User: The target is an OmpR/PhoB-type domain-containing protein from Phytobacter massiliensis: MKLYGYFILPYTQFELSHRQLVNIERSMATRRTVRTVMADVYFRVLLYIVQNADKDIIRDDEIVATVWGPNAPEKIFRELNSIVDDLRIMLAPIGVDNYPLITRVGNEGYKIKSDMIEPLYSQSPACAA

The starting nanobody, numbered sequentially along the chain, is: EVQLVESGGGLVQPGGSLRLSCAASGSIISIDIMAWYRQAPGKGRELVAGINSGDATTYADSVKGRFTISRDNAKNTLYLQMNSLRPEDTAVYYCAFKIRPPGSPEDPRYWGQGTLVTVSS

Backbone model:
């Protein structure tokens, strides 16, 4: 069993090896699969947030230190906020008002709803059939 | 160069409506997300609404039910229909797109110059 990504409710797969989001959005008129290959910074920010989903607060200084390094300039904190806004838009599903996946916590960091995230493992051949 | 141009701002009475447009021009391979932000005097810029490449939408709580984001992909144009406007909606409205230009693996965020919306009697 190998971790290959995360399922993010209601229908997004976050794939690690391909660094992409796979949104399977179904509407009344069409079925659509949307694949977004993520720029490196977006991938690493989302991965850190998802890997720390059990924390009450995922601190923005921890994210910045992990993704940009411990001496990142102050402007990077504004870049982080913009990246998280973009991630919320990218992850939004059709037909869900106020999608609550990632929220800002005070001036300190973010929280992600861990009950909306499930790890995805490679299946044994007996299970995949 | 990619440029974003907003239009449709103006002065409107409370309860009125406006429709903002934002057109992208230049050499464009793809557009990942499109969003409207606003900035009121003395305040920070805030996300108003966003739409992704799958046509899923996101709204700030303060505008839900009153504002509708939409796009026309053939024209690379983003719209914001603003109904039931309130004095609190007075701000400069900016569009922002993540656009991949030719020859680039990255899709930086581009900003328009803004269009002023004033809601006042």
């Amino acid at each position: 069993m190998k971790l290959y990504g995360y399922f993010i409710l209601p229908y997004t797969q976050f794939e690690l090896s391909h660094r992409q989001l796979v949104n399977i959005e179904r509407s009344m008129a069409t079925r659509r699969t949307v694949r977004t290959v993520m720029a490196d910074v977006y991938f690493r920010v989302l991965l850190y947030i998802v890997q720390n989903a059990d924390k009450d607060i995922i601190r923005d200084d921890e994210i910045v230190a992990t993704v940009w390094g411990p001496n990142a300039p102050e402007k990077i904190f504004r870049e982080l906020n913009s990246i998280v806004d973009d991630l919320r838009i990218m992850l939004a599903p059709i037909g869900v008002d106020n999608y609550p996946l990632i929220t800002r916590v005070g001036n300190e960091g973010y929280k992600i709803k861990s009950d909306m995230i499930e790890p995805l493992y490679s299946q044994s051949p007996a299970c995949a059939a | 160069e990619v440029q974003l141009v907003e239009s449709g701002g103006g002065l409107v009475q409370p309860g009125g409506s406006l429709r903002l447009s934002c057109a992208a021009s230049g050499s464009i391979i793809s557009i990942d997300i499109m969003a409207w932000y606003r900035q009121a005097p003395g305040k920070g810029r805030e996300l108003v609404a966003g739409i992704n490449s799958g046509d899923a939408t996101t709204y700030a709580d303060s505008v839900k039910g009153r504002f509708t984001i939409s796009r026309d992909n053939a024209k690379n144009t983003l719209y914001l229909q603003m109904n039931s406007l309130r004095p609190e909606d007075t701000a400069v409205y900016y569009c922002a797109f993540k656009i991949r230009p030719p020859g680039s693996p990255e899709d930086p965020r581009y900003w328009g110059q803004g269009t002023l919306v004033t809601v006042s009697s």

Reply: All structures and binding effects here are computed predictions, not experimental findings.

User: In the binder, CDR1's D32 grazes target T36 and M90, and CDR2's S53 grazes V34 and T36. Is binding better after D32V+S53M, or not?

Reply: Not. It's predicted to be far worse, with no reliable pose. Such light contacts don't explain the drop.

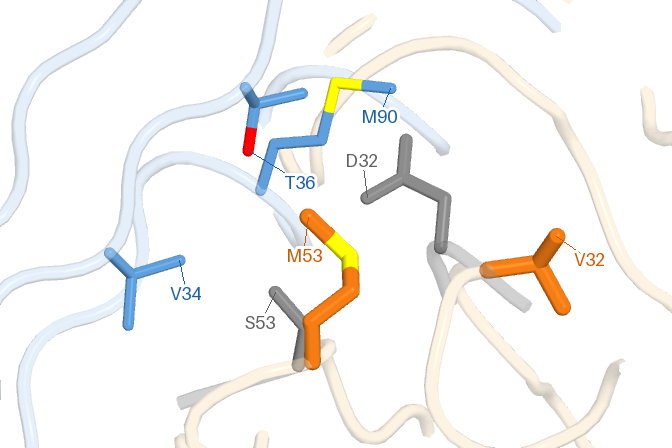
D32V+S53M overlaid on the baseline pose near target V34, T36 and M90, with old side chains gray, new ones orange and target residues blue. These views use one predicted model apiece and draw its polar contacts as dashes; the text goes by what most predictions agree on, which may be fewer bonds.

User: CDR1's I33 rests against target D86, I89 and M90. Should I prioritize I33T?

Reply: No, deprioritize it; predicted binding falls sharply. Threonine only brushes D86 and M90, the pose shifts, and binder N52 loses its hydrogen bond to M90's backbone. This greasy helical patch probably needs isoleucine's larger nonpolar surface.

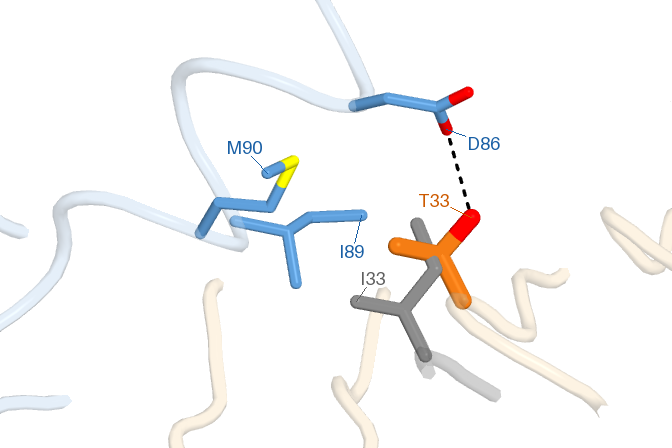
I33T beside target D86, I89 and M90.

User: CDR2's N52 lies against target I89 and hydrogen-bonds to the backbone of I89, M90 and A92. Does N52D strengthen, weaken or preserve binding?

Reply: Weakens it greatly, by this estimate, and no dependable pose emerges. Asparagine's amide can donate hydrogen bonds to backbone carbonyls, whereas aspartate cannot and would likely repel them.

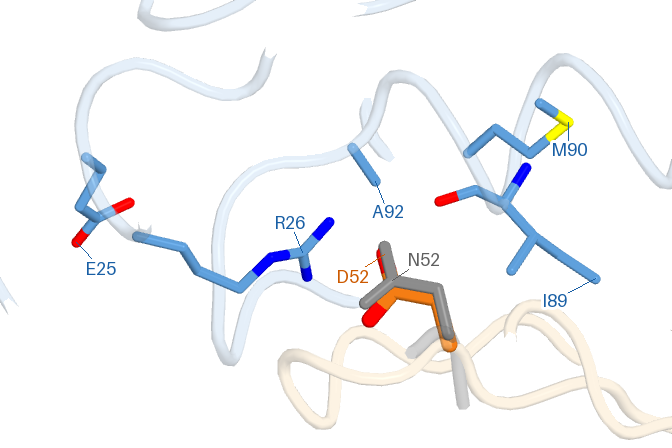
N52D with target I89, M90 and A92.

User: Binder S53 skims target V34 and T36, while CDR2's T58 skims R88, I89 and A92. Does the S53A+T58R mutant lose affinity?

Reply: Yes, much predicted affinity is lost. A53 grazes target R26, while R58 meets R88, I89 and N98 and hydrogen-bonds to Y99's backbone. Binder T57 and Y59 gain contacts, but N52 loses target M90 and A56 loses I94. Repulsion between R58 and R88 may contribute, though neither edit is isolated.

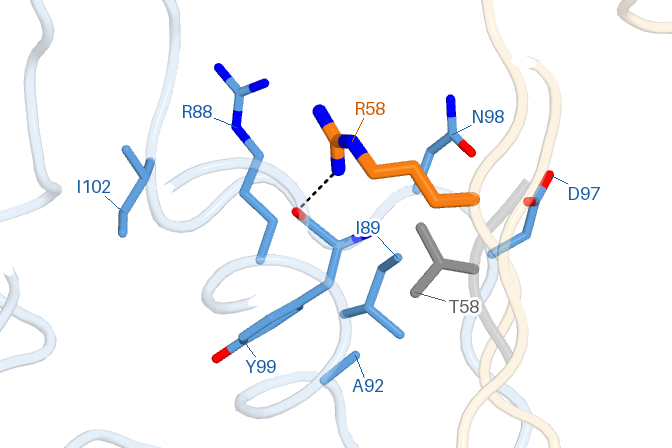
T58R among target R88, I89, N98 and Y99.

User: Binder I33 covers target D86, I89 and M90, and CDR2's G50 just reaches I89. Should I33K+G50E bind worse than the baseline?

Reply: Yes, far worse in the model, with no credible pose. Either new charge could be costly beside nonpolar I89.

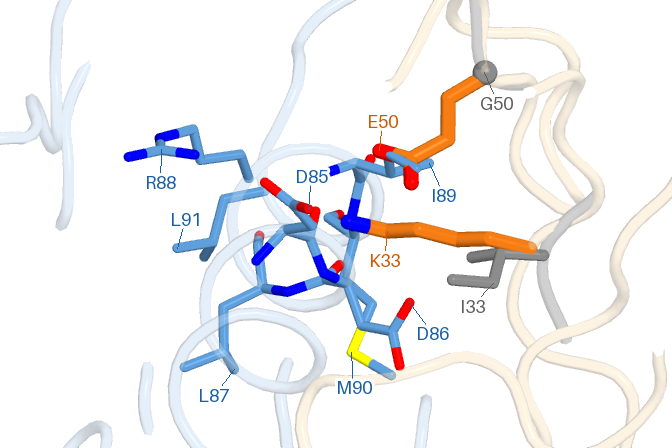
I33K+G50E overlaid on the baseline pose near target D86, I89 and M90.

User: Binder G50 grazes target I89. CDR3's R109 forms a salt bridge with target D86 and hydrogen-bonds to Y42 and S82's backbone. Does the binder bind better with G50Y+R109I?

Reply: No, it's predicted to bind much worse, and finds no convincing pose. Isoleucine cannot supply arginine's polar bonds, and tyrosine may not fit glycine's space.

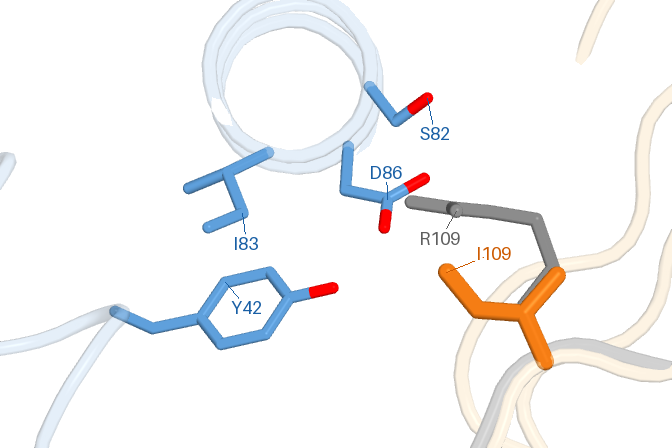
R109I overlaid on the baseline pose near target Y42, S82 and D86.

User: CDR2's A56 nestles against the target loop at A92, P93 and I94. Is binding better after A56L, or not?

Reply: Not. It's predicted to be worse. Leucine keeps only I94, and binder N52 loses its bond to A92's backbone. Binder Y37 gains a hydrogen bond to target D85, and T58 settles against I89, but the extra bulk probably keeps CDR2 from seating closely.

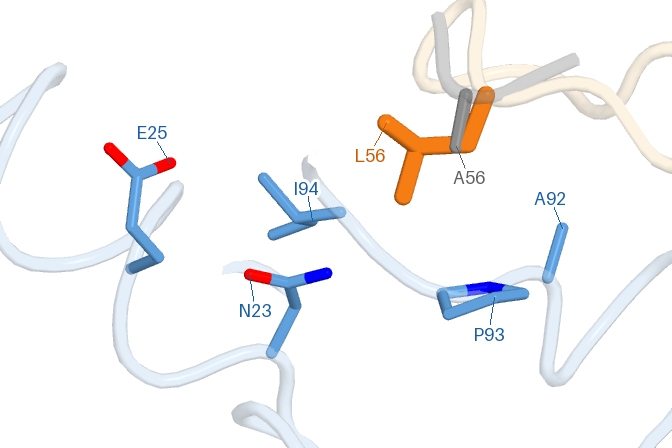
A56L beside target A92, P93 and I94.

User: CDR3's K98 lies against target Y42 and D86, hydrogen-bonding to Y42. Should I prioritize K98R?

Reply: No particular reason; predicted binding is about unchanged, so K98 stays. Arginine retains only the packing against Y42, while binder K64 gains a hydrogen bond to target D97's backbone. Lysine's own hydrogen bond appears dispensable here.

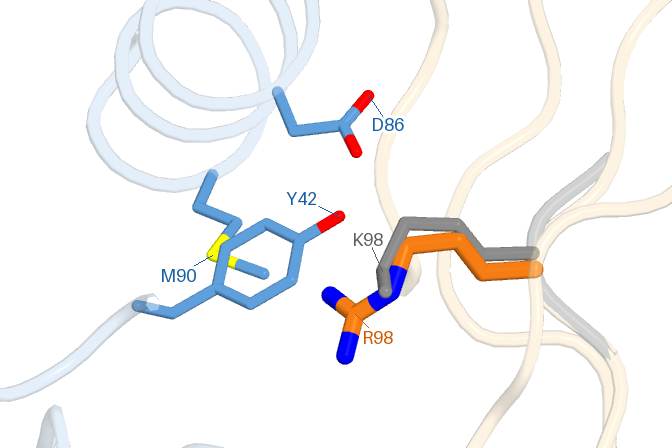
K98R with target Y42, D86 and M90.

User: CDR2's G54 and D55 both lightly touch target I94. What's your best estimate of how G54V+D55G affects binding?

Reply: Strengthens it, by this estimate, and this mutant becomes the baseline. V54 packs against I94 and G55 still grazes it, although binder N52 loses its bond to target M90. Added hydrophobic contact could explain the gain, but so could removing aspartate or changing the loop's flexibility.

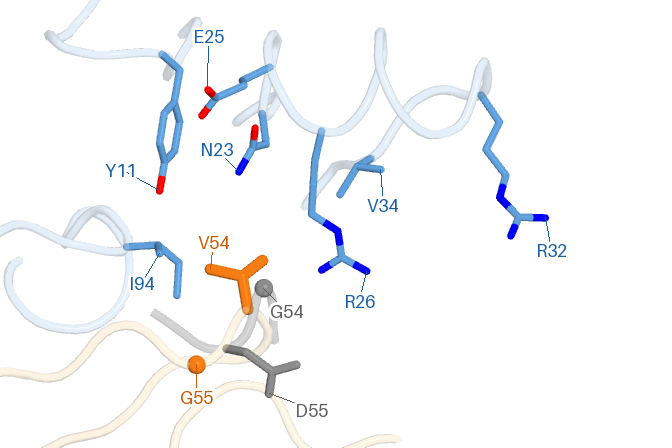
G54V+D55G with target I94 and nearby residues including E25 and R26.

User: Binder S53 now has no lasting target contact, and A56 sits against A92, P93 and I94. Does S53N+A56V lose affinity?

Reply: Yes, the predicted loss is large. N53 hydrogen-bonds to target T36 and V56 keeps alanine's partners, so the contacts leave this unexplained.

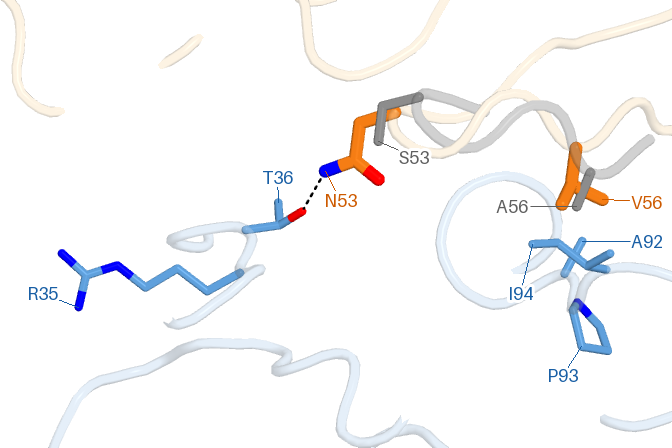
S53N+A56V near target T36, A92, P93 and I94.

User: Binder N52 touches target I89 and bonds to the I89 and A92 backbone, while A56 meets A92, P93 and I94. Should N52I+A56F bind worse than the baseline?

Reply: Yes, it's expected to bind far worse, with no trustworthy pose. Isoleucine lacks the hydrogen-bonding amide, and phenylalanine may crowd the target loop.

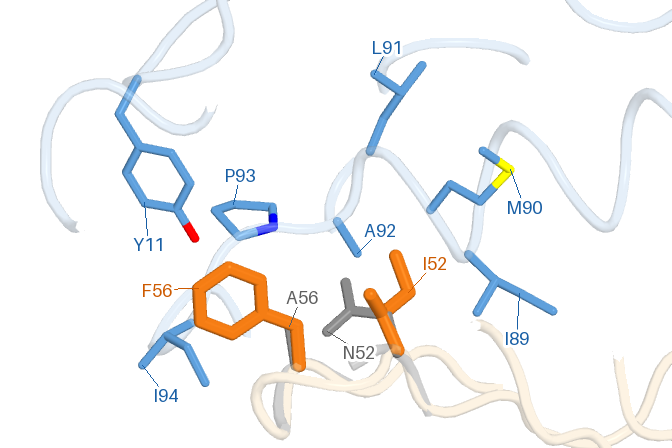
N52I+A56F overlaid on the baseline pose near target I89, A92, P93 and I94.

User: CDR2's I51 makes only glancing contact with target I89. Does the binder bind better with I51P?

Reply: No, much worse by prediction, and the pose is unresolved. Proline may distort the strand that positions binder N52.

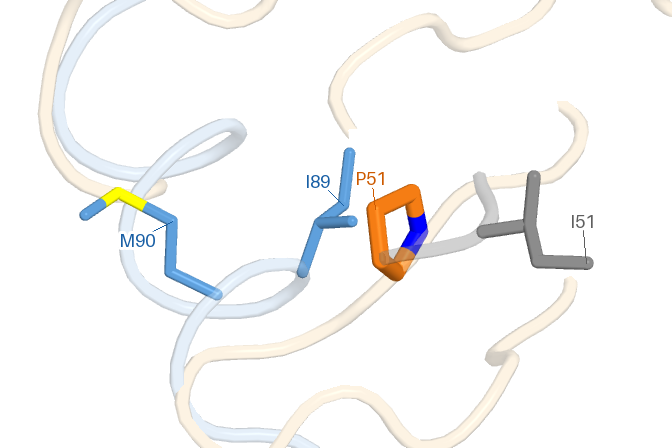
I51P overlaid on the baseline pose near target I89 and M90.

User: Binder T58 brushes target R88, I89 and A92. Is binding better after T58I, or not?

Reply: Better, yes, in the model, so T58I joins the baseline. Isoleucine packs against R88 and I89, and binder Y37 gains a hydrogen bond to target D85. An uncharged, nonpolar side chain likely suits I89 and the hydrocarbon stem of R88.

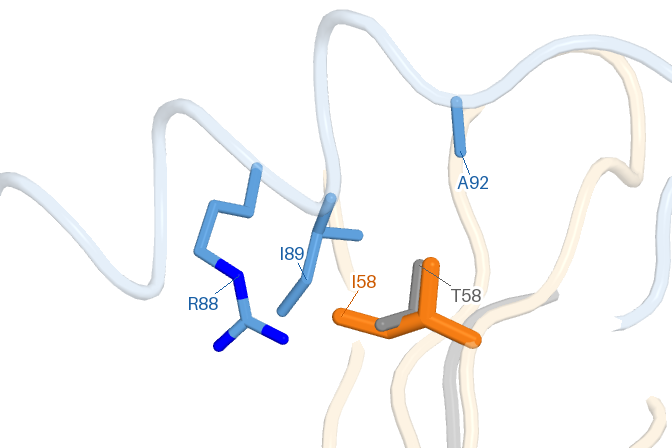
T58I beside target R88, I89 and A92.

User: Binder K98 touches target D86 and hydrogen-bonds to Y42, while CDR3's D107 has no persistent target contact. Should I prioritize K98L+D107P?

Reply: No, deprioritize it; predicted binding falls. L98 still meets Y42 and D86, without the hydrogen bond, and P107 stays clear of the target. The pose shifts and binder Y37 loses its bond to D85. Losing a positive charge near D86 or stiffening CDR3 could be responsible.

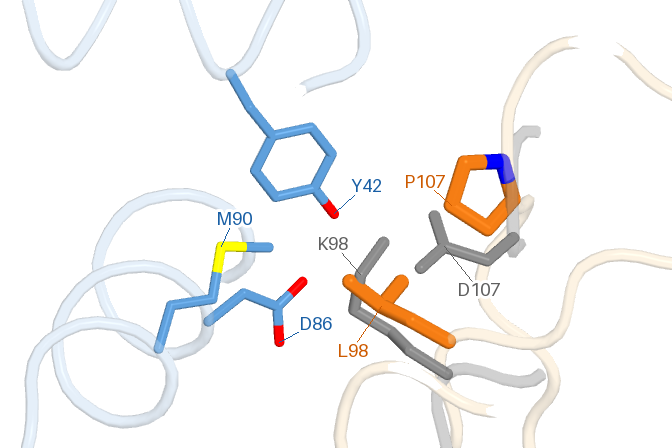
K98L+D107P with target Y42, D86 and M90.

User: Binder G55 grazes target I94, and R109 bonds to Y42, S82 and D86. Would you estimate that G55Y+R109M strengthens, weakens or preserves binding?

Reply: Weakens it substantially, by this estimate. Y55 finds no stable contact and M109 merely brushes D86. The pose moves, binder Y37 loses target D85, and K98 loses its Y42 hydrogen bond and D86 packing. Removing arginine's polar network is a plausible cause, though tyrosine may contribute.

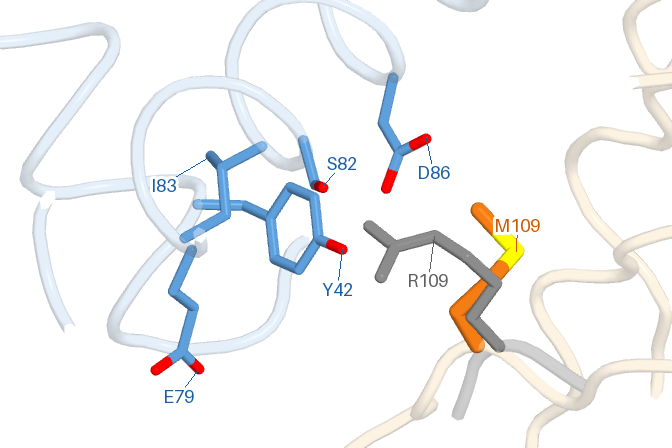
R109M near target Y42, S82 and D86.

User: Binder I51 skims target I89, and A56 rests on A92, P93 and I94. Does I51F+A56F lose affinity?

Reply: Yes, predicted affinity drops steeply, with no reliable pose. Either ring might crowd CDR2 or its fit against the target.

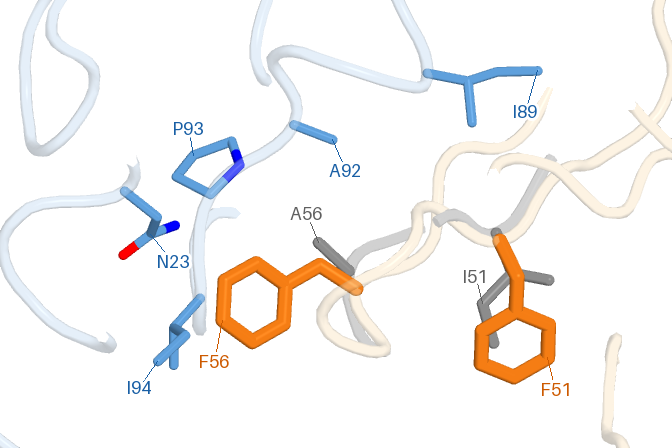
I51F+A56F near target I89, A92, P93 and I94.

User: Which design is best overall, and what does this target want?

Reply: The best carries G54V+D55G+T58I and is predicted to bind better than the start, with moderate confidence in its interface: EVQLVESGGGLVQPGGSLRLSCAASGSIISIDIMAWYRQAPGKGRELVAGINSVGATIYADSVKGRFTISRDNAKNTLYLQMNSLRPEDTAVYYCAFKIRPPGSPEDPRYWGQGTLVTVSS

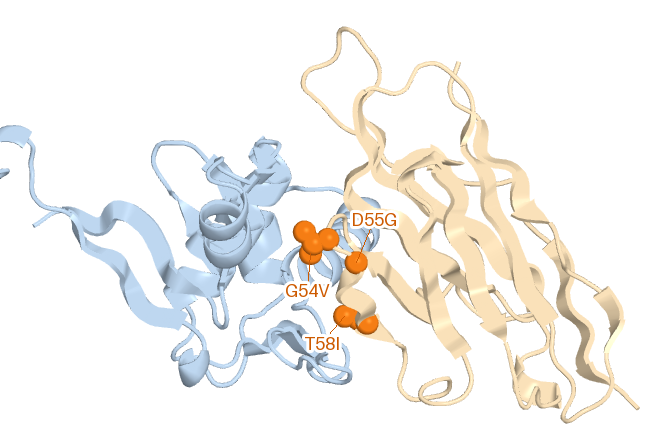
The final complex, with the target pale blue, the binder pale orange and changed side chains as orange spheres.

The predictions favor nonpolar cover for the target helix around I89, from binder I33 and I58. Along the following target loop, they favor N52's amide for backbone hydrogen bonds, a small A56, and V54 against I94, paired with G55. Near target Y42 and D86 they favor positive side chains: arginine at binder 109, though it is never changed alone, and lysine or arginine at 98. In the framework, Y37 and L47 meet target D85, and K64 bonds to N98.

They disfavor threonine at binder 33, aspartate at 52, proline at 51 and extra bulk at 56. With less certainty, because the edits come in pairs, they also argue against replacing G50 or S53 and against placing a positive charge beside target R88.